Target, a DUF2283 domain-containing protein from Bacteroidota: MKYRIDIGSPVDYEELVAYVIINGQQVALINQDKGSNAVMVELLDTHANGKGVEFDVLIEALQKAKKILLG

Starting nanobody, numbered sequentially: QVQLQESGGGLVQAGGSLRLSCAASGSLFRRADMGWYRQAPGKEREQVAGITTGGIINYADSVKGRFTISRDNDTVYLQMNSLKPEDTAVYYCAAIFHEPGRFDYTIEYWGQGTQVTVSS

Predicted starting complex, target first:
């Protein structure tokens, strides 16, 4: 498994949210509180993994997470 | 859009029983591994029980013999017997999809949770 997408309804957000996890660490949160045509990404500090995450995995994971949220 | 809704939580005395239900919207849940998870205050979330699409069932050691997971077409249940104060937690239902591709990944859908409180 290269990445995981968790879909949930945290209390701080008005709509469903996607959590993007790579190498067991959350790297991003995607929300749609500003509407489905203004999807927002919150990036998290991943320095504990050393040199970051794989570029193509990150790009695909973000695209998949957005597609899943917008359904 | 996939959504999970837990129900059946509440307050119960030690030794009592509760039955949790997880209703799933959408036809995709026939192809998901389903699970029950719990999180007590100050603790990490842990899996309590799981059931695969093929019907393979697993339990955490702390609940074996007391809890039973089952599923029908669109609902997953957790029968909880002989409840202990240590079982007090928010219980979550999850649906897990494994996706092959250029990069293999999983999608996990989570409910909002239902509170279970076991008084001594």

All structures and binding outcomes here were computed rather than measured.

## Step 1

The binder with threonine in place of Arg102, methionine in place of Phe103, and leucine in place of both Tyr105 and Thr106 looked like a large step backward in predicted binding. In the starting design, the first baseline, these CDR3 residues lay along the target: Arg102 formed a salt bridge with target Asp56, both aromatic rings touched target Tyr3, and Thr106 made backbone hydrogen bonds to a target strand. The variant could not be placed reliably, so its contacts were unknown.

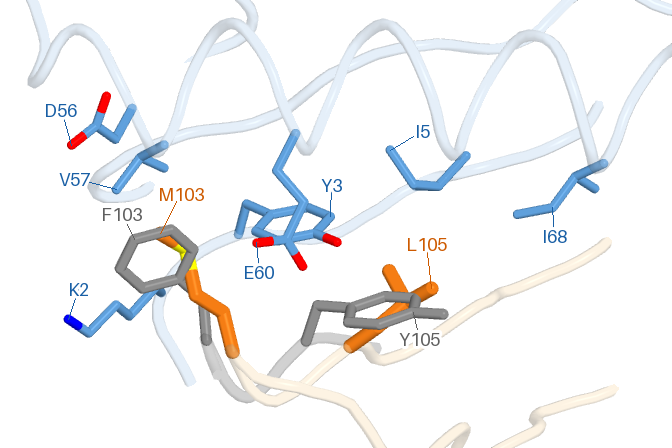
The Met103 and Leu105 edits near target Tyr3, Ile5 and Val57, with old side chains gray, new ones orange and target residues blue. Each close-up shows one of several predicted models, with close polar atoms joined by dashes; some don't hold up in repeat predictions, and the text doesn't count them.

## Step 2

Carrying tyrosine in place of Phe103 and aspartate in place of Thr106, the binder was predicted to outperform the baseline. Tyr103 kept the ring's contacts with target Lys2, Tyr3, Asp56, Val57 and Glu60. Asp106 still touched target Met1 and paired with the backbone of target Tyr3 and Ile5, and now also reached target Arg4. A carboxylate plausibly suited that positive neighbor, though neither edit was tested alone. Both entered the baseline.

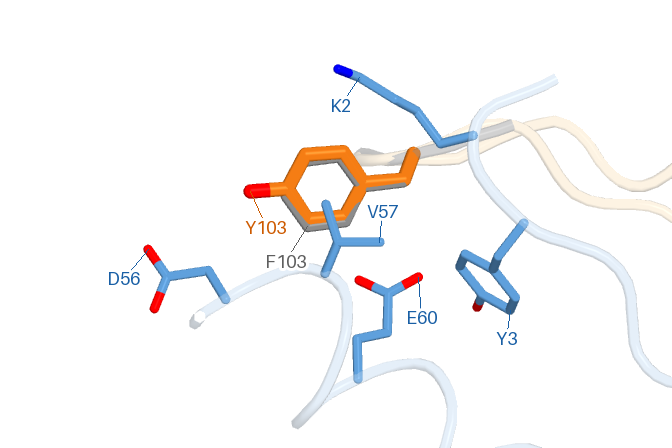
Tyrosine in place of Phe103, among target Lys2, Tyr3, Asp56, Val57 and Glu60.

## Step 3

With isoleucine in place of Thr53 and valine in place of Ile107, the complex was predicted to form less readily. Binder position 53, in CDR2, had no lasting target contact either way. The shorter Val107 still touched target Ile68, while binder Gln1 lost its contact with target Leu16. These contacts did not clearly explain the decline, and the baseline stood.

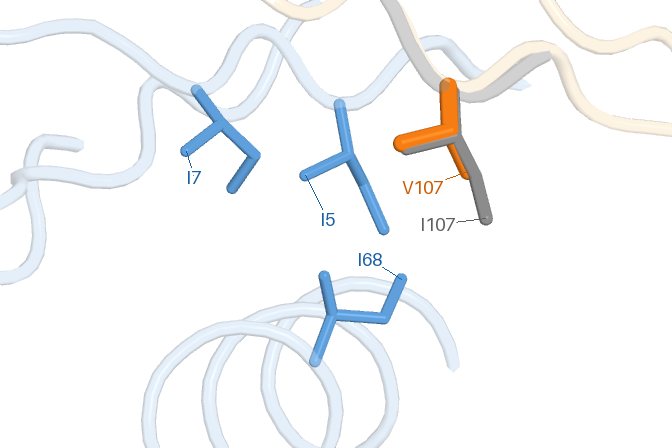
Valine in place of Ile107, near target Ile5, Ile7 and Ile68.

## Step 4

Asparagine in place of Tyr103, leucine in place of Asp104 and aspartate in place of Glu108 yielded a far looser predicted binder. In the baseline, Asp104 made a backbone hydrogen bond with target Lys2, and Glu108 a salt bridge with target Arg4. No dependable pose emerged, so the missing ring at 103 and the shorter acid at 108 were only possible causes. The edits were dropped.

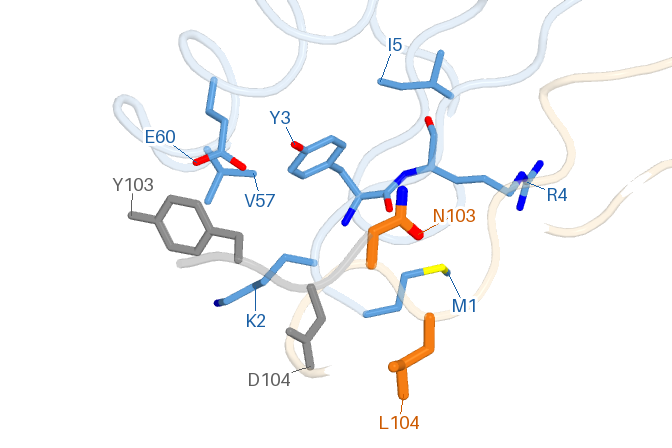
The Asn103 and Leu104 edits, laid onto the baseline pose near target Lys2, Tyr3 and Glu60.

## Step 5

With methionine in place of both Tyr105 and Ile107, and histidine in place of Tyr109, modelled association deteriorated sharply. The original side chains had together covered target Tyr3, Ile5, Ile7, Lys64 and Ile68, a largely hydrophobic surface spanning strand and helix. Flexible methionines and a more polar ring may have covered it poorly, but the new pose was too uncertain to tell. Nothing was kept.

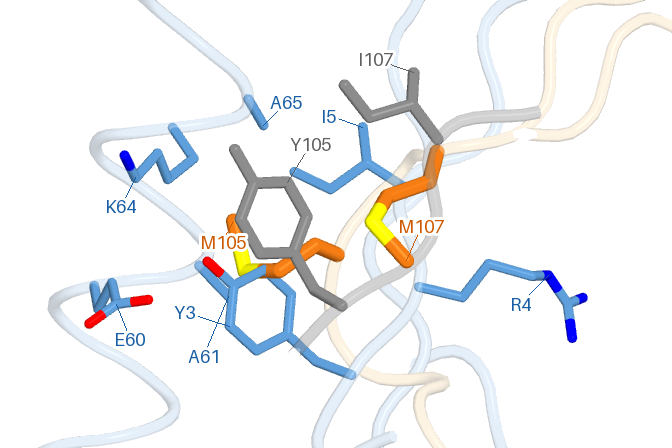
The Met105 and Met107 edits, laid onto the baseline pose near target Tyr3, Ile5 and Lys64.

## Step 6

Introduced into the baseline, asparagine in place of Tyr103, tyrosine in place of Asp104, methionine in place of Asp106 and aspartate in place of Glu108 produced a large predicted loss in binding. The edits removed the ring at 103 and altered both acids beside target Arg4. The variant had no trustworthy pose to explain the loss and was set aside.

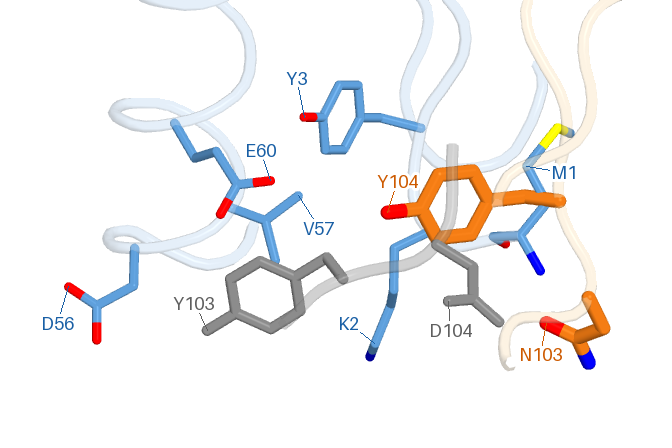
The Asn103 and Tyr104 edits, overlaid on the baseline pose near target Lys2, Tyr3 and Asp56.

## Step 7

The variant with serine in place of Arg102, alanine in place of Tyr103 and leucine in place of Asp106 looked far worse in the prediction. Ser102 lost the bridge to target Asp56, Ala103 made only a backbone bond to target Met1, and Leu106 no longer touched target Arg4. Binder Asp104 gained contacts with target Lys2 and Tyr3 but approached the like-charged target Glu60. Lost packing and poorer charge matching probably both contributed, and the baseline stayed.

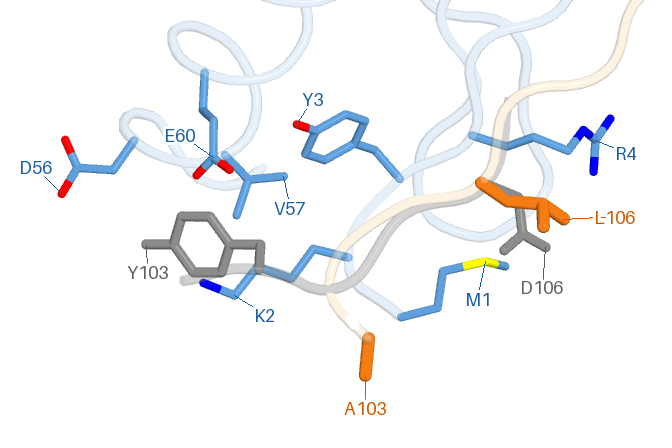
The Leu106 and Ala103 edits near target Met1, Tyr3, Arg4 and Glu60.

## Step 8

Carrying valine in place of Tyr103, glutamate in place of Asp104 and glycine in place of Tyr109, the binder fell far short of the baseline in computed binding. Glycine left no side chain to cover target Ile7 and Ile68, and valine offered much less surface than tyrosine. Without a credible pose, that explanation remained an inference. The edits were discarded.

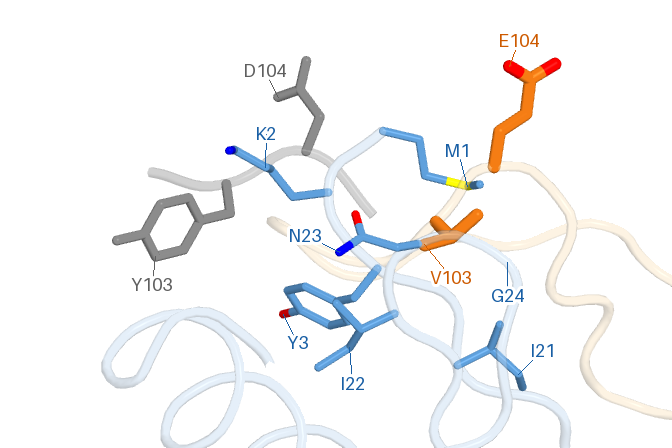
The Val103 and Glu104 edits, laid onto the baseline pose with target Met1, Lys2, Tyr3 and Ile21.

## Step 9

With serine in place of Arg102 and threonine in place of Asp106, the complex was expected to form much less readily. The bridge to target Asp56 vanished, as did position 106's contact with target Arg4 and backbone bond to target Tyr3. The unedited Tyr103 also slipped off target Lys2, Tyr3 and Asp56, suggesting that the charged residues had helped seat the loop. New salt bridges, from binder Glu99 to target Lys64 and binder Asp104 to target Lys2, did not compensate. The baseline held.

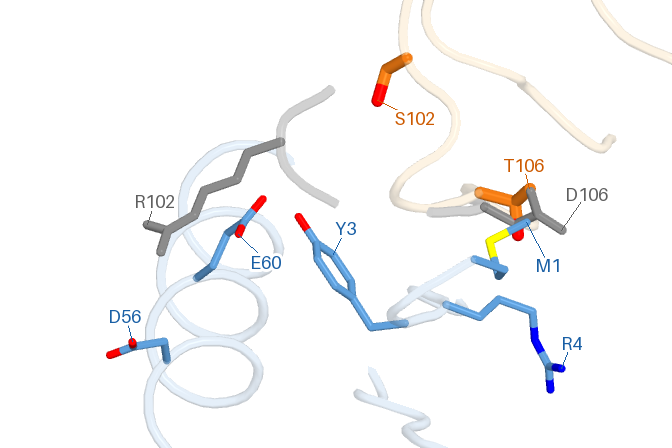
The Thr106 and Ser102 edits near target Tyr3, Arg4 and Asp56.

## Step 10

Leucine in place of Tyr103, tyrosine in place of Asp104, isoleucine in place of Asp106 and methionine in place of Ile107 yielded a much weaker modelled binder, which was not kept. Stripping the acids from a stretch beside target Lys2 and Arg4 may have hurt, as may losing the ring at 103. The placement was too doubtful to reveal new contacts.

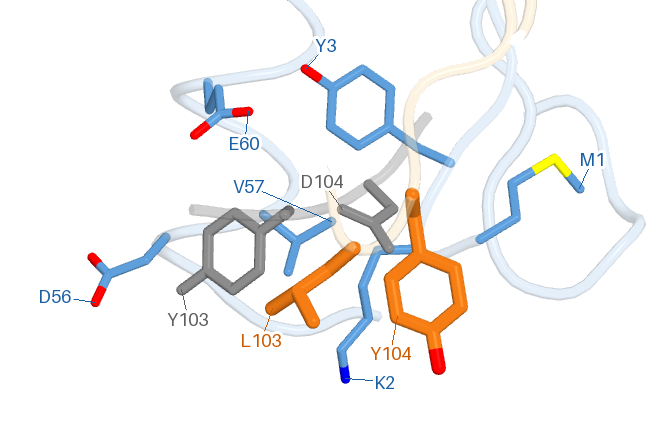
The Leu103 and Tyr104 edits, overlaid on the baseline pose near target Lys2, Tyr3 and Val57.

## Step 11

With arginine in place of Tyr103, glutamate in place of Tyr105, serine in place of Glu108 and tryptophan in place of Tyr109, predicted association worsened greatly. Charges now stood where rings had rested on target Tyr3, Ile5 and Val57, and serine could not form a salt bridge with target Arg4. Either change could have mattered, but no reliable pose was found. The baseline was unchanged.

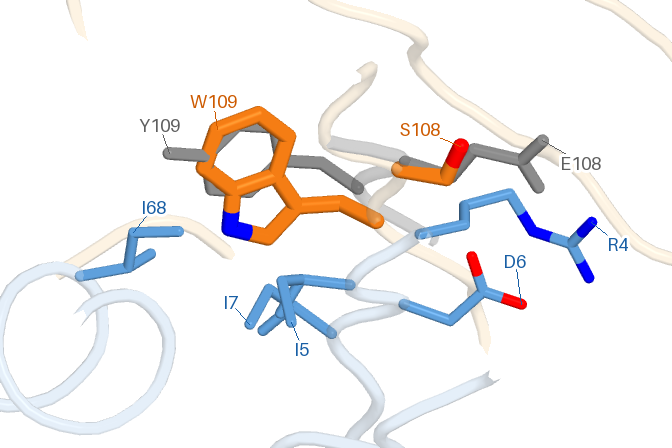
The Ser108 and Trp109 edits near target Arg4, Asp6, Ile7 and Ile68.

## Step 12

Introduced together, lysine in place of Arg102, phenylalanine in place of Tyr105, valine in place of Asp106 and arginine in place of Tyr109 produced a steep loss in computed binding. The first two edits were conservative, whereas the others removed an acid beside target Arg4 and put a charge at the position that had faced target Ile7 and Ile68. An uncertain pose left the cause open, and all four were dropped.

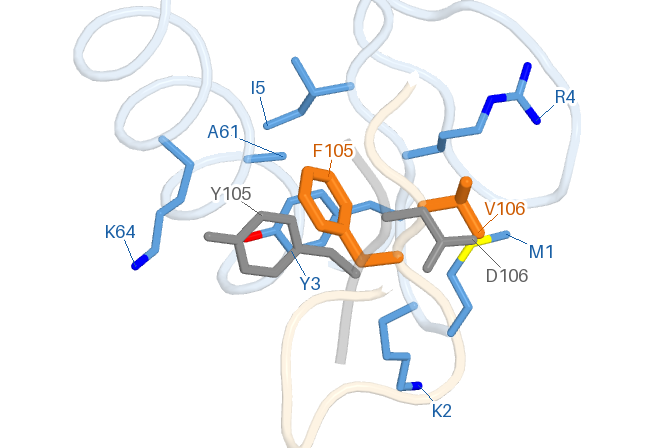
The Val106 and Phe105 edits, laid onto the baseline pose near target Tyr3, Arg4 and Lys64.

## Step 13

The variant with glutamate in place of Asp106 and threonine in place of Glu108 looked like a major predicted setback. Glu106 kept the aspartate's contacts. Thr108 retained the backbone bonds to target Ile5 and Ile7 but lost the salt bridge to target Arg4 and the packing against it and target Asp6. Binder Arg102 switched from target Asp56 to Glu60, nearing the positive target Lys2, and binder Tyr103 left target Lys2 and Tyr3. Neither edit was retained.

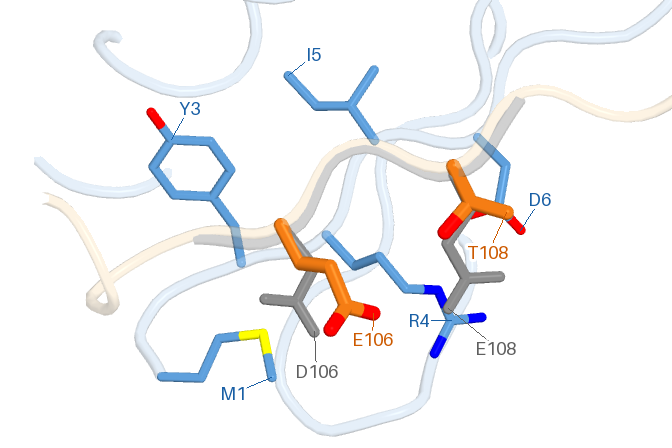
The Glu106 and Thr108 edits near target Met1, Arg4 and Asp6.

## Step 14

Carrying glutamine in place of Tyr105, isoleucine in place of Glu108 and leucine in place of Tyr109, the binder was predicted to underperform the baseline by a wide margin. Losing both rings over target Ile5, Ile7 and Ile68 was a plausible cause, though the pose was unresolved and the edit beside target Arg4 could not be judged separately. The baseline remained.

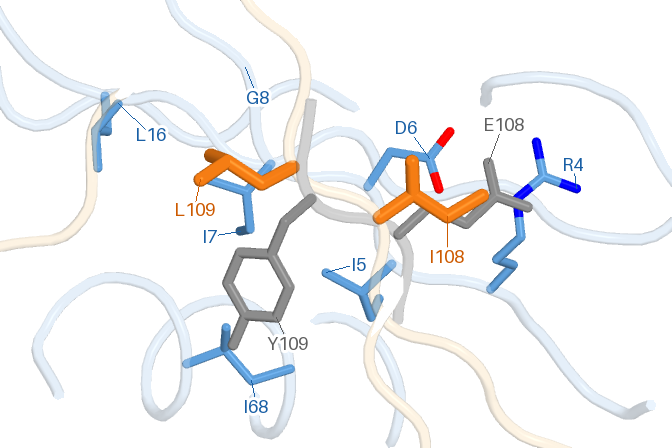
The Ile108 and Leu109 edits near target Arg4, Ile7 and Ile68.

## Step 15

With isoleucine in place of Thr53, valine in place of Ile107 and isoleucine in place of Glu108, the complex was predicted to form more readily. All three joined the baseline. The first two had done worse on their own in step 3, which pointed to Ile108 as the source of the gain in this setting.

Ile108 gave up the salt bridge but still lay against target Arg4 and kept the backbone bonds to target Ile5 and Ile7. It also removed a negative charge beside target Asp6, which gained a hydrogen bond from binder Trp110. Relieving that repulsion while preserving packing may have outweighed the lost bridge, even as binder Tyr109 left target Ile68 and binder Gln112 left target Ser9.

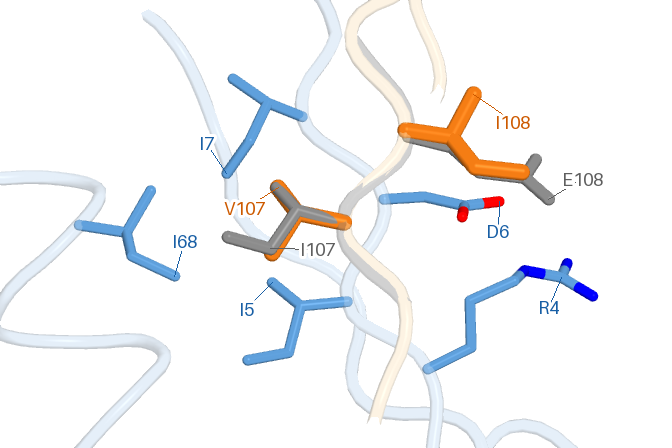
The Ile108 and Val107 edits near target Arg4, Asp6 and Ile68.

## Step 16

Isoleucine in place of Leu28, leucine in place of both Met34 and Phe97, and arginine in place of Pro100 yielded a tighter predicted binder, which became the baseline. None of these CDR1 and CDR3 positions touched the target consistently, before or after. Elsewhere, binder Gln3 reached target Leu16 and binder Tyr109 regained target Ile68. The effect was perhaps indirect, through loop shape, and could not be assigned to one edit.

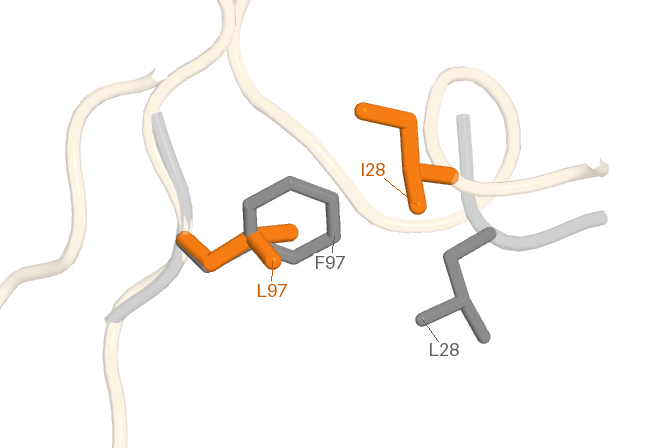
The Ile28 and Leu97 edits, with no target residue close enough to draw.

## Step 17

With leucine in place of Tyr103, threonine in place of Asp106, isoleucine in place of Val107 and arginine in place of Ile108, modelled association deteriorated severely. Leu103 settled on a different patch, at target Tyr19, Ile21 and Gln26. Binder positions 106 to 108 lost all stable contact, including their backbone pairing, so the loop appeared to have peeled off the target strand. The edits were dropped.

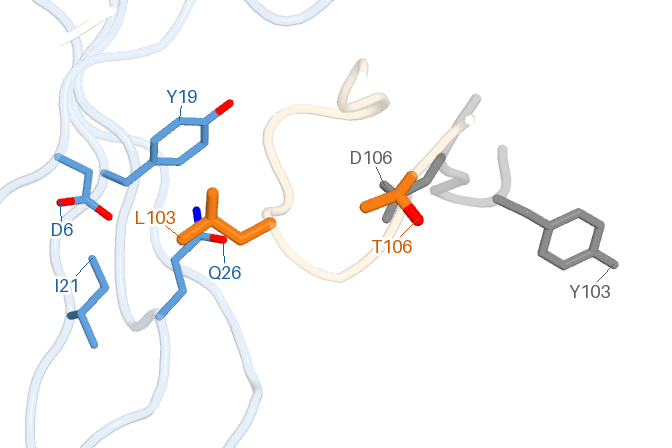
The Leu103 and Thr106 edits near target Asp6, Tyr19, Ile21 and Gln26, with the old binder laid onto the new pose.

## Step 18

Introduced into the baseline, phenylalanine in place of Leu97, aspartate in place of Arg102, glutamate in place of Asp106 and threonine in place of Ile108 produced a loss in predicted binding. Asp102 traded the bridge to target Asp56 for a backbone hydrogen bond to target Glu60, bringing like charges together. Thr108 lost the packing against target Arg4, and binder Gln3 left target Leu16. Glu106 kept its contacts and Phe97 made none, leaving 102 and 108 the likelier causes. The baseline stood.

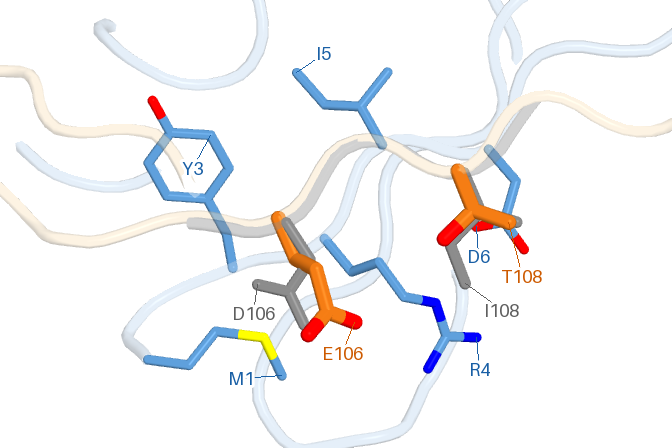
The Glu106 and Thr108 edits near target Tyr3, Arg4 and Ile5.

## Step 19

The variant with threonine in place of Asp106, isoleucine in place of Val107 and arginine in place of Ile108 looked like a large step backward in computed binding and was not kept. Thr106 lost touch with target Arg4, and binder Tyr105 left target Ile5. Arg108 touched target Asp6 but set a positive charge beside target Arg4, a likely repulsion. The strand pairing survived, unlike in step 17, which differed only by Leu103, suggesting that Tyr103 helped anchor the pose.

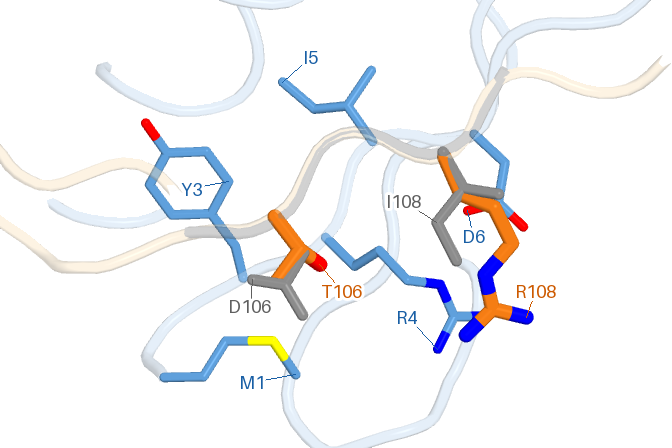
The Arg108 and Thr106 edits near target Met1, Arg4 and Asp6.

## The resulting design

The best design came from step 16 and was predicted to bind far better than the start. It carried Tyr103 and Asp106 from step 2, Ile53, Val107 and Ile108 from step 15, and Ile28, Leu34, Leu97 and Arg100 from step 16.

Final sequence: QVQLQESGGGLVQAGGSLRLSCAASGSIFRRADLGWYRQAPGKEREQVAGITIGGIINYADSVKGRFTISRDNDTVYLQMNSLKPEDTAVYYCAAILHERGRYDYDVIYWGQGTQVTVSS

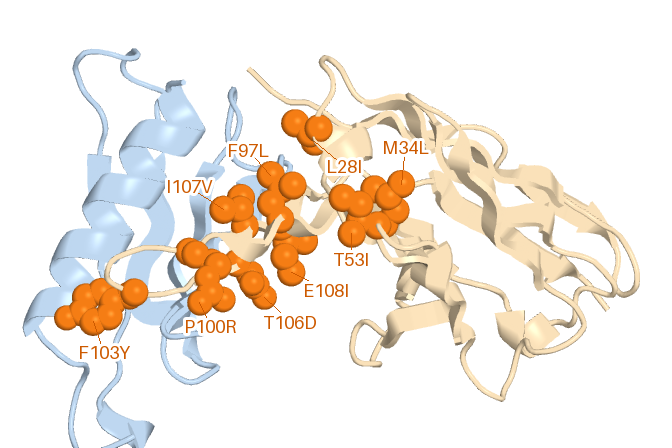
The final complex, with the target pale blue, the binder pale orange and side chains that differ from the start as orange spheres.

The predictions favored a binder whose backbone paired with target Lys2 to Ile7 through positions 104, 106, 108 and 110. Around that pairing they favored an aromatic ring at 103 against target Tyr3 and the nearby helix, and tyrosines at 105 and 109, with a branched aliphatic residue at 107, over target Ile5, Ile7 and Ile68. They also favored arginine at 102 for target Asp56, aspartate at 106 beside target Arg4, and uncharged isoleucine at 108, where the target's Arg4 and Asp6 presented opposite charges.

The changes to avoid, although seen only in combinations, were replacing those rings with small, aliphatic or charged side chains, removing the positive charge at 102 or the acid at 106, and putting arginine or a short polar residue at 108.